Student: The site on this target, a MaoC-like domain-containing protein from Gammaproteobacteria, has a phenylalanine set in a loop beside a stretch of strands.

The target sequence is: MHYLEDLTDGLEFNLGSFIMSKEAILDFAEKYDPQAFHLDEEVAEEMFGGLIASGWHTSSLCHRLVVDNFLTQTACMASPGVDQLKFIKPAFVNDKLTGTLTVISTRQFESKPDRGIAKLQVELLNASREKVLSYIGGVIVSCKPANG

The starting minibinder, 94 residues long, is: SYLGAIKDLVAMKGVFSESTLKGMFDATIDKLPGVSDKDKAKLKEVFLKNIVKKADEIAKLTTDEDVLKAVQKLAGLSEKQAKILIEVLANMIQ

Predicted structure:
């Protein structure tokens, strides 16, 4: 269990990876983002050099990595939101995307000193180590309990 | 404390953009019982414009009384309105 005190500046977490399958891209796009470059391979080839996932699909899968490999192991009380969500590069069919989470800073609250805020940089990288997606996450995290 | 709430706002500024902070403030004040629509509208208007912009300066004060006076003066608020604003700040981190 990670408490606020355990999240030291610069600490990095490997969030694991996922493969962006064609079937998943089409299924998500049909439901949530039915733009031609997420559905029509000819249009996508002309515009981007291949079929690409919706940025919202990519961000949802990134969040699942954060849940499985960070949040469930952290004394998380709430998340006020994310900031600076950027779709930097396309996620193509069969890309392997790897997530990383870096603790940028933490600060214990003064009005509620049993908790604080962690500033987290979250990134997805492709096989060439290029950024595909990034955002700043804020998570309210409990401090360690006094004498257990 | 009033000073603690302002210092926590400074902490939140270190993480989130102004637009994100405004969303949090607006959502929090909308949930508070007993706040008139007129007061909600006024406090939403002054949050970014007058309080967030000056939060670092307000956080340098040493007493809750001085913080309350500064919030009143900087945002043109009654004492009641300033207390409500500070209560919203404290609830934003819960």
């Amino acid at each position: 269990m990670h408490y606020l005190e355990d999240l030291t500046d610069g600490l990095e977490f490997n969030l694991g990876s996922f493969i962006m399958s064609k079937e998943a891209i089409l299924d998500f796009a049909e439901k949530y983002d039915p733009q031609a470059f997420h559905l029509d391979e000819e249009v996508a080839e002309e515009m981007f050099g291949g079929l690409i996932a919706s940025g919202w699909h990519t961000s949802s899968l990134c969040h699942r990595l954060v849940v499985d490999n960070f949040l469930t192991q952290t004394a998380c009380m709430a998340s006020p939101g994310v900031d600076q969500l950027k779709f930097i590069k396309p996620a193509f069919v069969n890309d392997k995307l790897t997530g990383t989470l870096t603790v940028i800073s933490t600060r214990q609250f003064e009005s509620k000193p049993d908790r604080g805020i962690a500033k987290l940089q979250v990134e997805l990288l492709n096989a060439s180590r290029e950024k595909v997606l990034s955002y700043i996450g804020g998570v309210i995290v409990s401090c360690k309990p006094a004498n257990g | 404390s009033y000073l603690g709430a302002i210092k926590d706002l400074v902490a939140m500024k270190g993480v989130f953009s102004e637009s994100t902070l405004k969303g949090m403030f607006d959502a929090t004040i909308d949930k508070l019982p007993g706040v008139s629509d007129k007061d909600k509208a006024k406090l939403k208007e002054v949050f970014l414009k007058n309080i967030v912009k000056k939060a670092d300066e307000i956080a340098k004060l040493t007493t809750d009384e001085d913080v309350l006076k500064a919030v009143q003066k900087l945002a043109g608020l009654s004492e009641k309105q300033a207390k409500i604003l500070i209560e919203v700040l404290a609830n934003m981190i819960q």

How does the binder meet that phenylalanine?

Tutor: It is the target's F109, and the binder's D8, A11, M12 and I93 gather around it. The structures here are computed, so read every effect on binding as a prediction, not a measurement. Each variant is compared with the reference, the best design so far.

Student: Does swapping V to Q at position 15 lose affinity for the target?

Tutor: Yes, the predicted loss is large. The binder's V15, in helix 1, rests against the target's strand residues I117 and K119. With glutamine, the binder has no reliable modelled placement. A longer, polar side chain probably suits that greasy spot poorly, so valine stays.

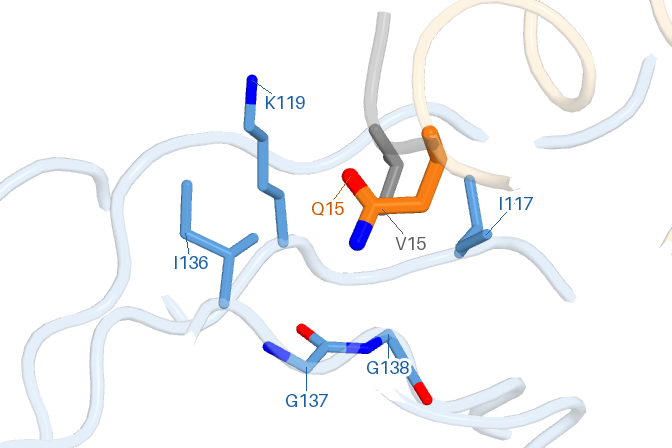
V to Q at position 15 near the target's I117, K119 and G138, with the old side chain gray, the new one orange and target residues blue. Dashes in these pictures mark polar contacts in a single prediction; the description keeps to bonds found in a majority of the models.

Student: Evaluate I to T at position 93: better binder, worse, or equivalent?

Tutor: A worse binder, by prediction. The binder's I93, in helix 6, touches the target's F109 and K112. Threonine keeps only F109, and the binder's M12 also loses the target's I117. The smaller, more polar side chain seems to cover too little, and the swap is dropped.

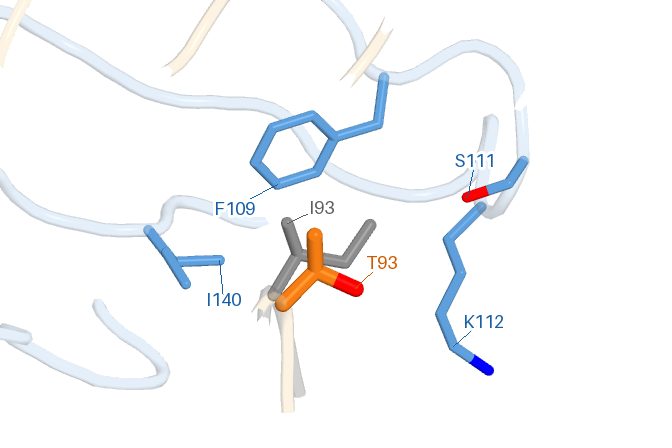
I to T at position 93, with the target's F109, S111, K112 and I140.

Student: If a variant combined D to E at position 8 with S to F at position 17, would it beat the reference?

Tutor: Probably not; it is predicted to fall far short. The binder's D8 hydrogen-bonds to the target's S111 and to the backbone of E110 and S111, while its loop residue S17 hydrogen-bonds to the target's D83. The variant finds no dependable fit. Glutamate may overreach and phenylalanine lacks a hydroxyl, but the blame can't be divided. Neither is kept.

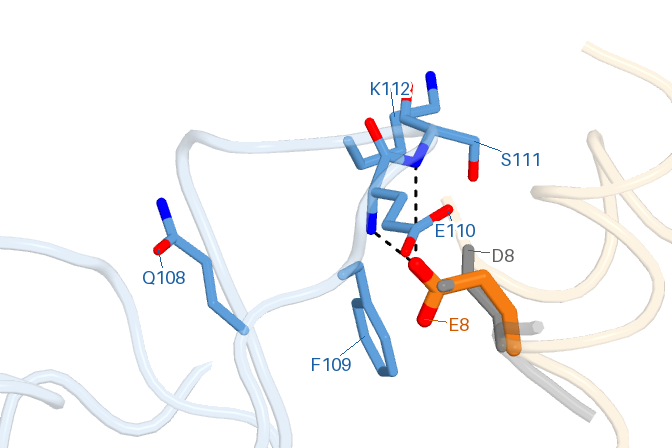
D to E at position 8, beside the target's F109, E110, S111 and K112.

Student: Would G to A at position 14 bind weaker than the reference, or stronger?

Tutor: Probably neither; the predictions are roughly equal. This helix 1 residue hydrogen-bonds to the target's K119 through its backbone, which alanine does too. The added methyl finds no partner, and the reference keeps glycine.

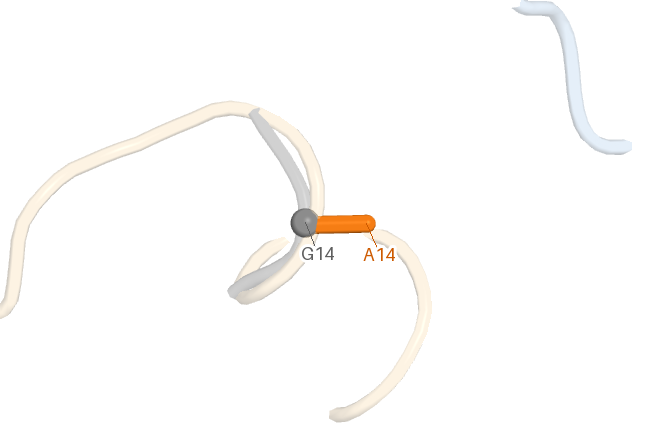
G to A at position 14, with no target residue near enough to be drawn.

Student: Is G to A at position 4, together with S to T at position 17, better, worse or the same?

Tutor: Better, in the prediction. The binder's G4 only grazes the target's E110 and S111, whereas alanine settles against them and generally favors a helix. T17 keeps serine's hydrogen bonds to the target's D83 and also leans on it. This variant alone can't say which swap helps, and both enter the reference.

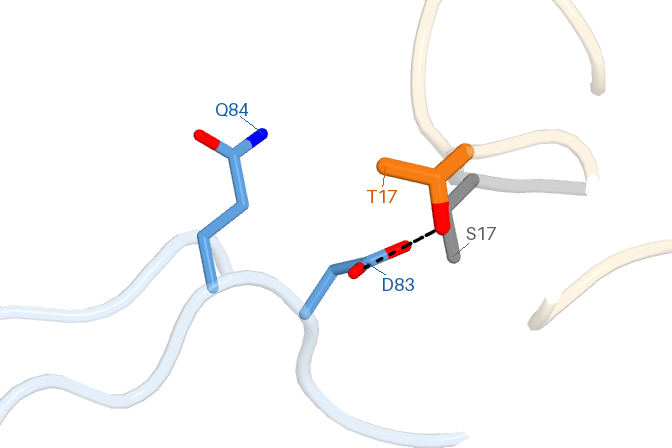
S to T at position 17, next to the target's D83 and Q84.

Student: Does V to A at position 15, with I to L at position 93, cost affinity?

Tutor: Yes, a great deal is predicted to be lost, and the modelled arrangement becomes uncertain. Alanine offers less surface to the target's I117 and K119, while leucine presents a different branching to F109 and K112. Either could be responsible, and both are discarded.

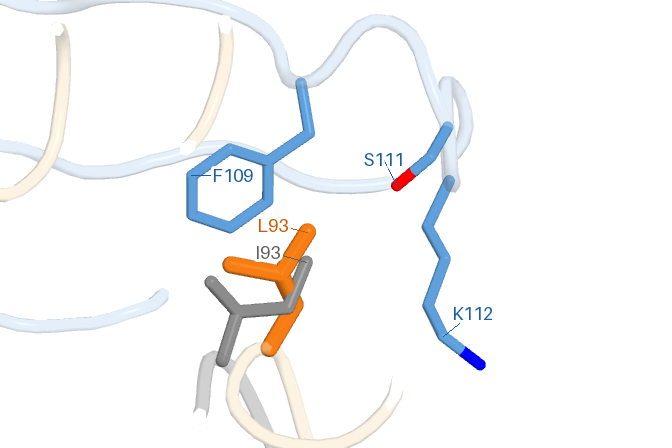
I to L at position 93, with the target's F109, S111 and K112.

Student: How does M to I at position 24 rate: better, worse or equivalent?

Tutor: It is computed to be a better binder. Both side chains reach from helix 2 to the target's P80, so the contacts don't explain the gain. Perhaps the stiffer isoleucine gives up less freedom when it meets the proline ring. I24 joins the reference.

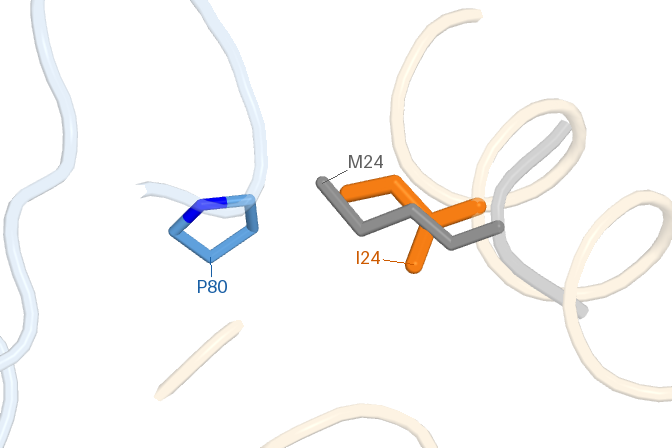
M to I at position 24, beside the target's P80.

Student: Assuming A to P at position 4 were built, would it beat the reference?

Tutor: Probably not; they are expected to be even. Proline meets the target's E110 and S111 as alanine does, although the binder's D8 no longer presses against E110. Proline is often tolerated near the start of a helix, which may apply here. Alanine stays.

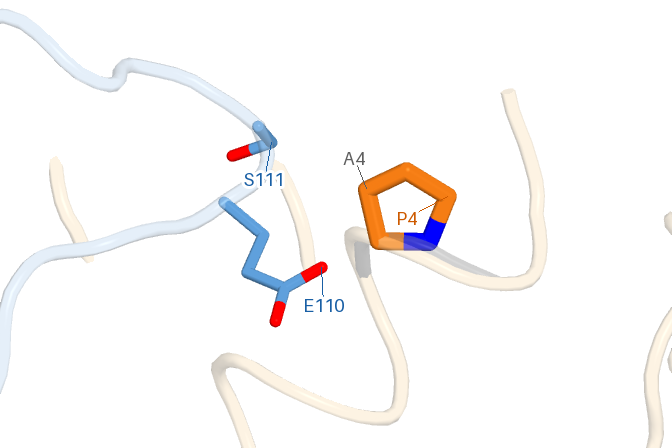
A to P at position 4, with the target's E110 and S111.

Student: Would V to T at position 15 bind weaker or stronger?

Tutor: Weaker, the prediction says. Threonine has nearly valine's shape and still touches the target's I117 and K119, but a hydroxyl replaces a methyl. Taken with the glutamine result, that suggests the spot prefers a nonpolar side chain. V15 remains.

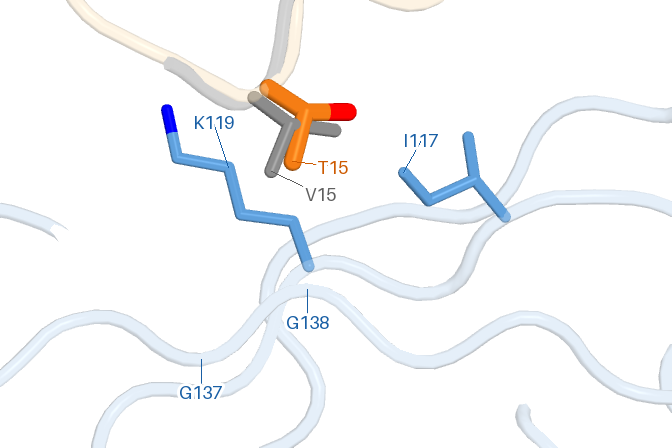
V to T at position 15, with the target's I117, K119, G137 and G138.

Student: Is going back from T to S at position 17 better, worse or the same?

Tutor: About the same, as modelled. Serine keeps the hydrogen bonds to the target's D83 but no longer nestles against D83 and Q84, and the binder's F16 and T20 also lose their close packing with D83. Threonine's methyl thus seems to add little, hinting that A4 supplied the earlier paired gain. The reference retains T17.

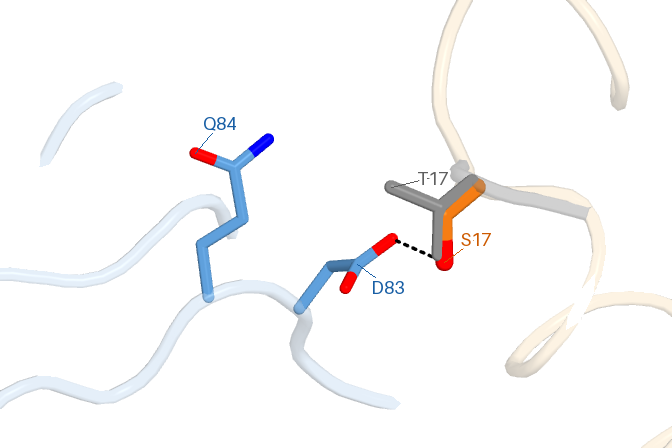
T to S at position 17, next to the target's D83 and Q84.

Student: Does M to L at position 12, plus I to T at position 93, lose affinity?

Tutor: Yes, predicted affinity drops. The binder's M12, in helix 1, spans the target's P80 and F109, while the shorter leucine reaches only F109. T93 stays against F109 and trades nonpolar contact with the target's K112 for a hydrogen bond. That threonine already hurts on its own, so leucine's share is unclear. Neither is carried forward.

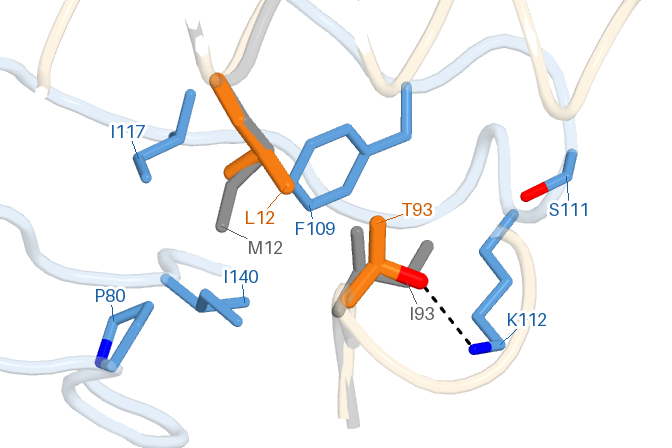
M to L at position 12 and I to T at position 93, with the target's P80, F109, K112 and I117.

Student: Evaluate F to S at position 16: better, worse or equivalent?

Tutor: A far worse binder, by prediction. In the reference, this loop residue lays its ring across the target's P80, G81, D83, I117 and G138. With serine, no convincing complex emerges. Glycines have no side chain, so they probably leave a hollow that a ring fills and serine cannot. F16 stays.

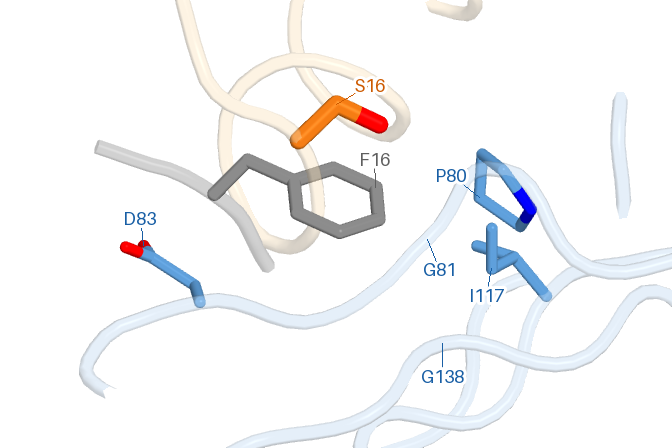
F to S at position 16, with the target's P80, G81, D83, I117 and G138.

Student: Would a variant with I to P at position 93 beat the reference?

Tutor: Probably not; it is expected to fall short. Proline holds on to the target's F109 but loses K112, and the binder's T17 slips off the target's Q84. Like threonine, proline probably lacks the nonpolar reach to cover both neighbors, and it may disturb the end of helix 6. Isoleucine is retained.

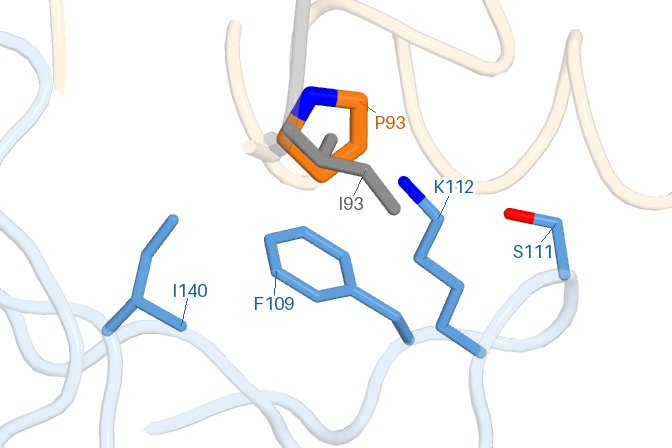
I to P at position 93, with the target's F109, S111, K112 and I140.

Student: Would D to N at position 8, with V to A at position 15, bind weaker or stronger?

Tutor: Much weaker, most likely, with no trustworthy binding position in the prediction. Asparagine removes the charge and turns an acceptor into a donor, which could upset the hydrogen bonds to the target's E110 and S111. But alanine again shrinks the side chain facing I117 and K119, and it appears in both this collapse and an earlier one. Neither swap is isolated, and neither is kept.

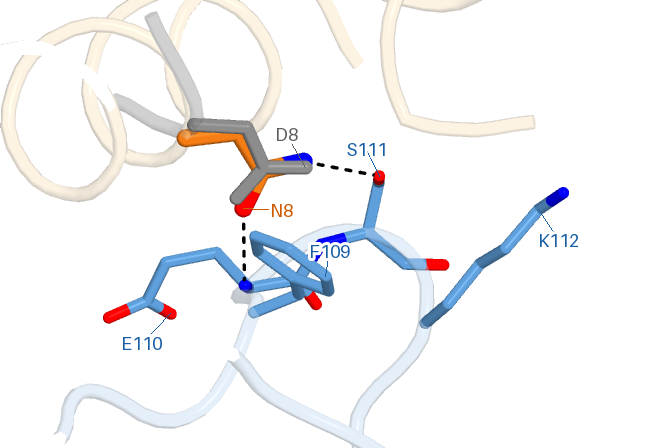
D to N at position 8, beside the target's F109, E110, S111 and K112.

Student: Is A to L at position 5 better, worse or the same?

Tutor: Better, according to the prediction. The binder's A5, in helix 1, has no lasting contact with the target, whereas leucine reaches S111. The binder's A11 loses the target's F109, but the added coverage of the loop apparently outweighs that. L5 goes into the reference.

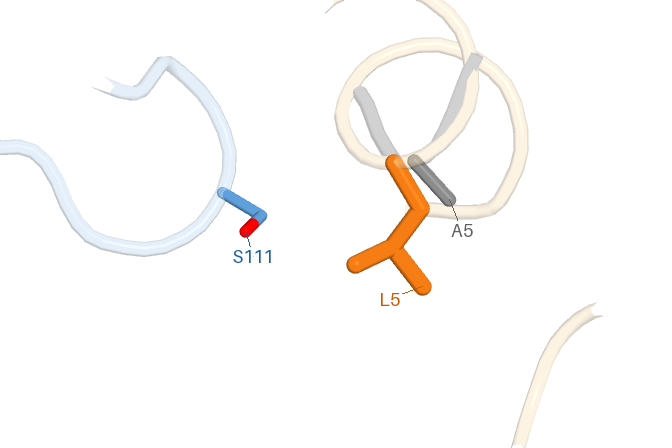
A to L at position 5, with the target's S111.

Student: Does A to Y at position 55 lose affinity?

Tutor: Yes, it is predicted to. Neither residue at this helix 4 position stays in touch with the target. Elsewhere, the binder's V10 gains the target's R107 and A11 regains F109, while F16 loses I117. The bulky ring may shift the binder's helices, though the contacts don't settle the cause. Alanine stays.

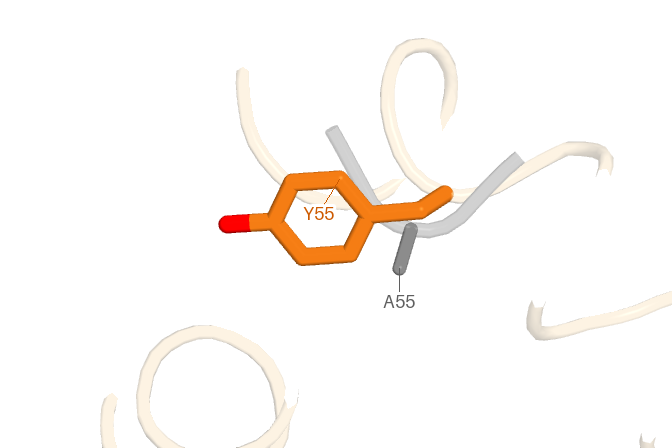
A to Y at position 55, with no target residue near enough to be drawn.

Student: Which design comes out best overall?

Tutor: The one with G to A at position 4, A to L at position 5, S to T at position 17 and M to I at position 24. It is predicted to bind far better than the start, with a confidently modelled interface.

Its sequence is: SYLALIKDLVAMKGVFTESTLKGIFDATIDKLPGVSDKDKAKLKEVFLKNIVKKADEIAKLTTDEDVLKAVQKLAGLSEKQAKILIEVLANMIQ

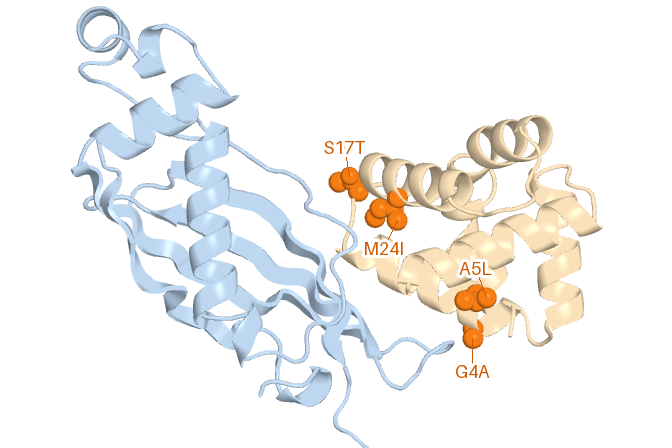
The whole final complex, with the target pale blue, the binder pale orange and the side chains that differ from the start as orange spheres.

Student: So what does this target want from a binder?

Tutor: The predictions favor a nonpolar center: an aromatic ring at binder position 16 over the target's P80, G81, I117 and G138, and valine at 15 against I117 and K119. Around it, they favor isoleucine at 24 against P80 and at 93 across F109 and K112. The target's E110 and S111 are best covered by alanine or proline at 4, with leucine at 5 reaching S111.

For hydrogen bonds, serine or threonine at 17 suits the target's D83, and glycine or alanine at 14 offers its backbone to K119. D8 and M12 are sensible to keep, though they change only in paired swaps. The predictions argue against polar side chains at 15, a small polar one at 16, threonine or proline at 93, and tyrosine at 55, even though it lies outside the interface.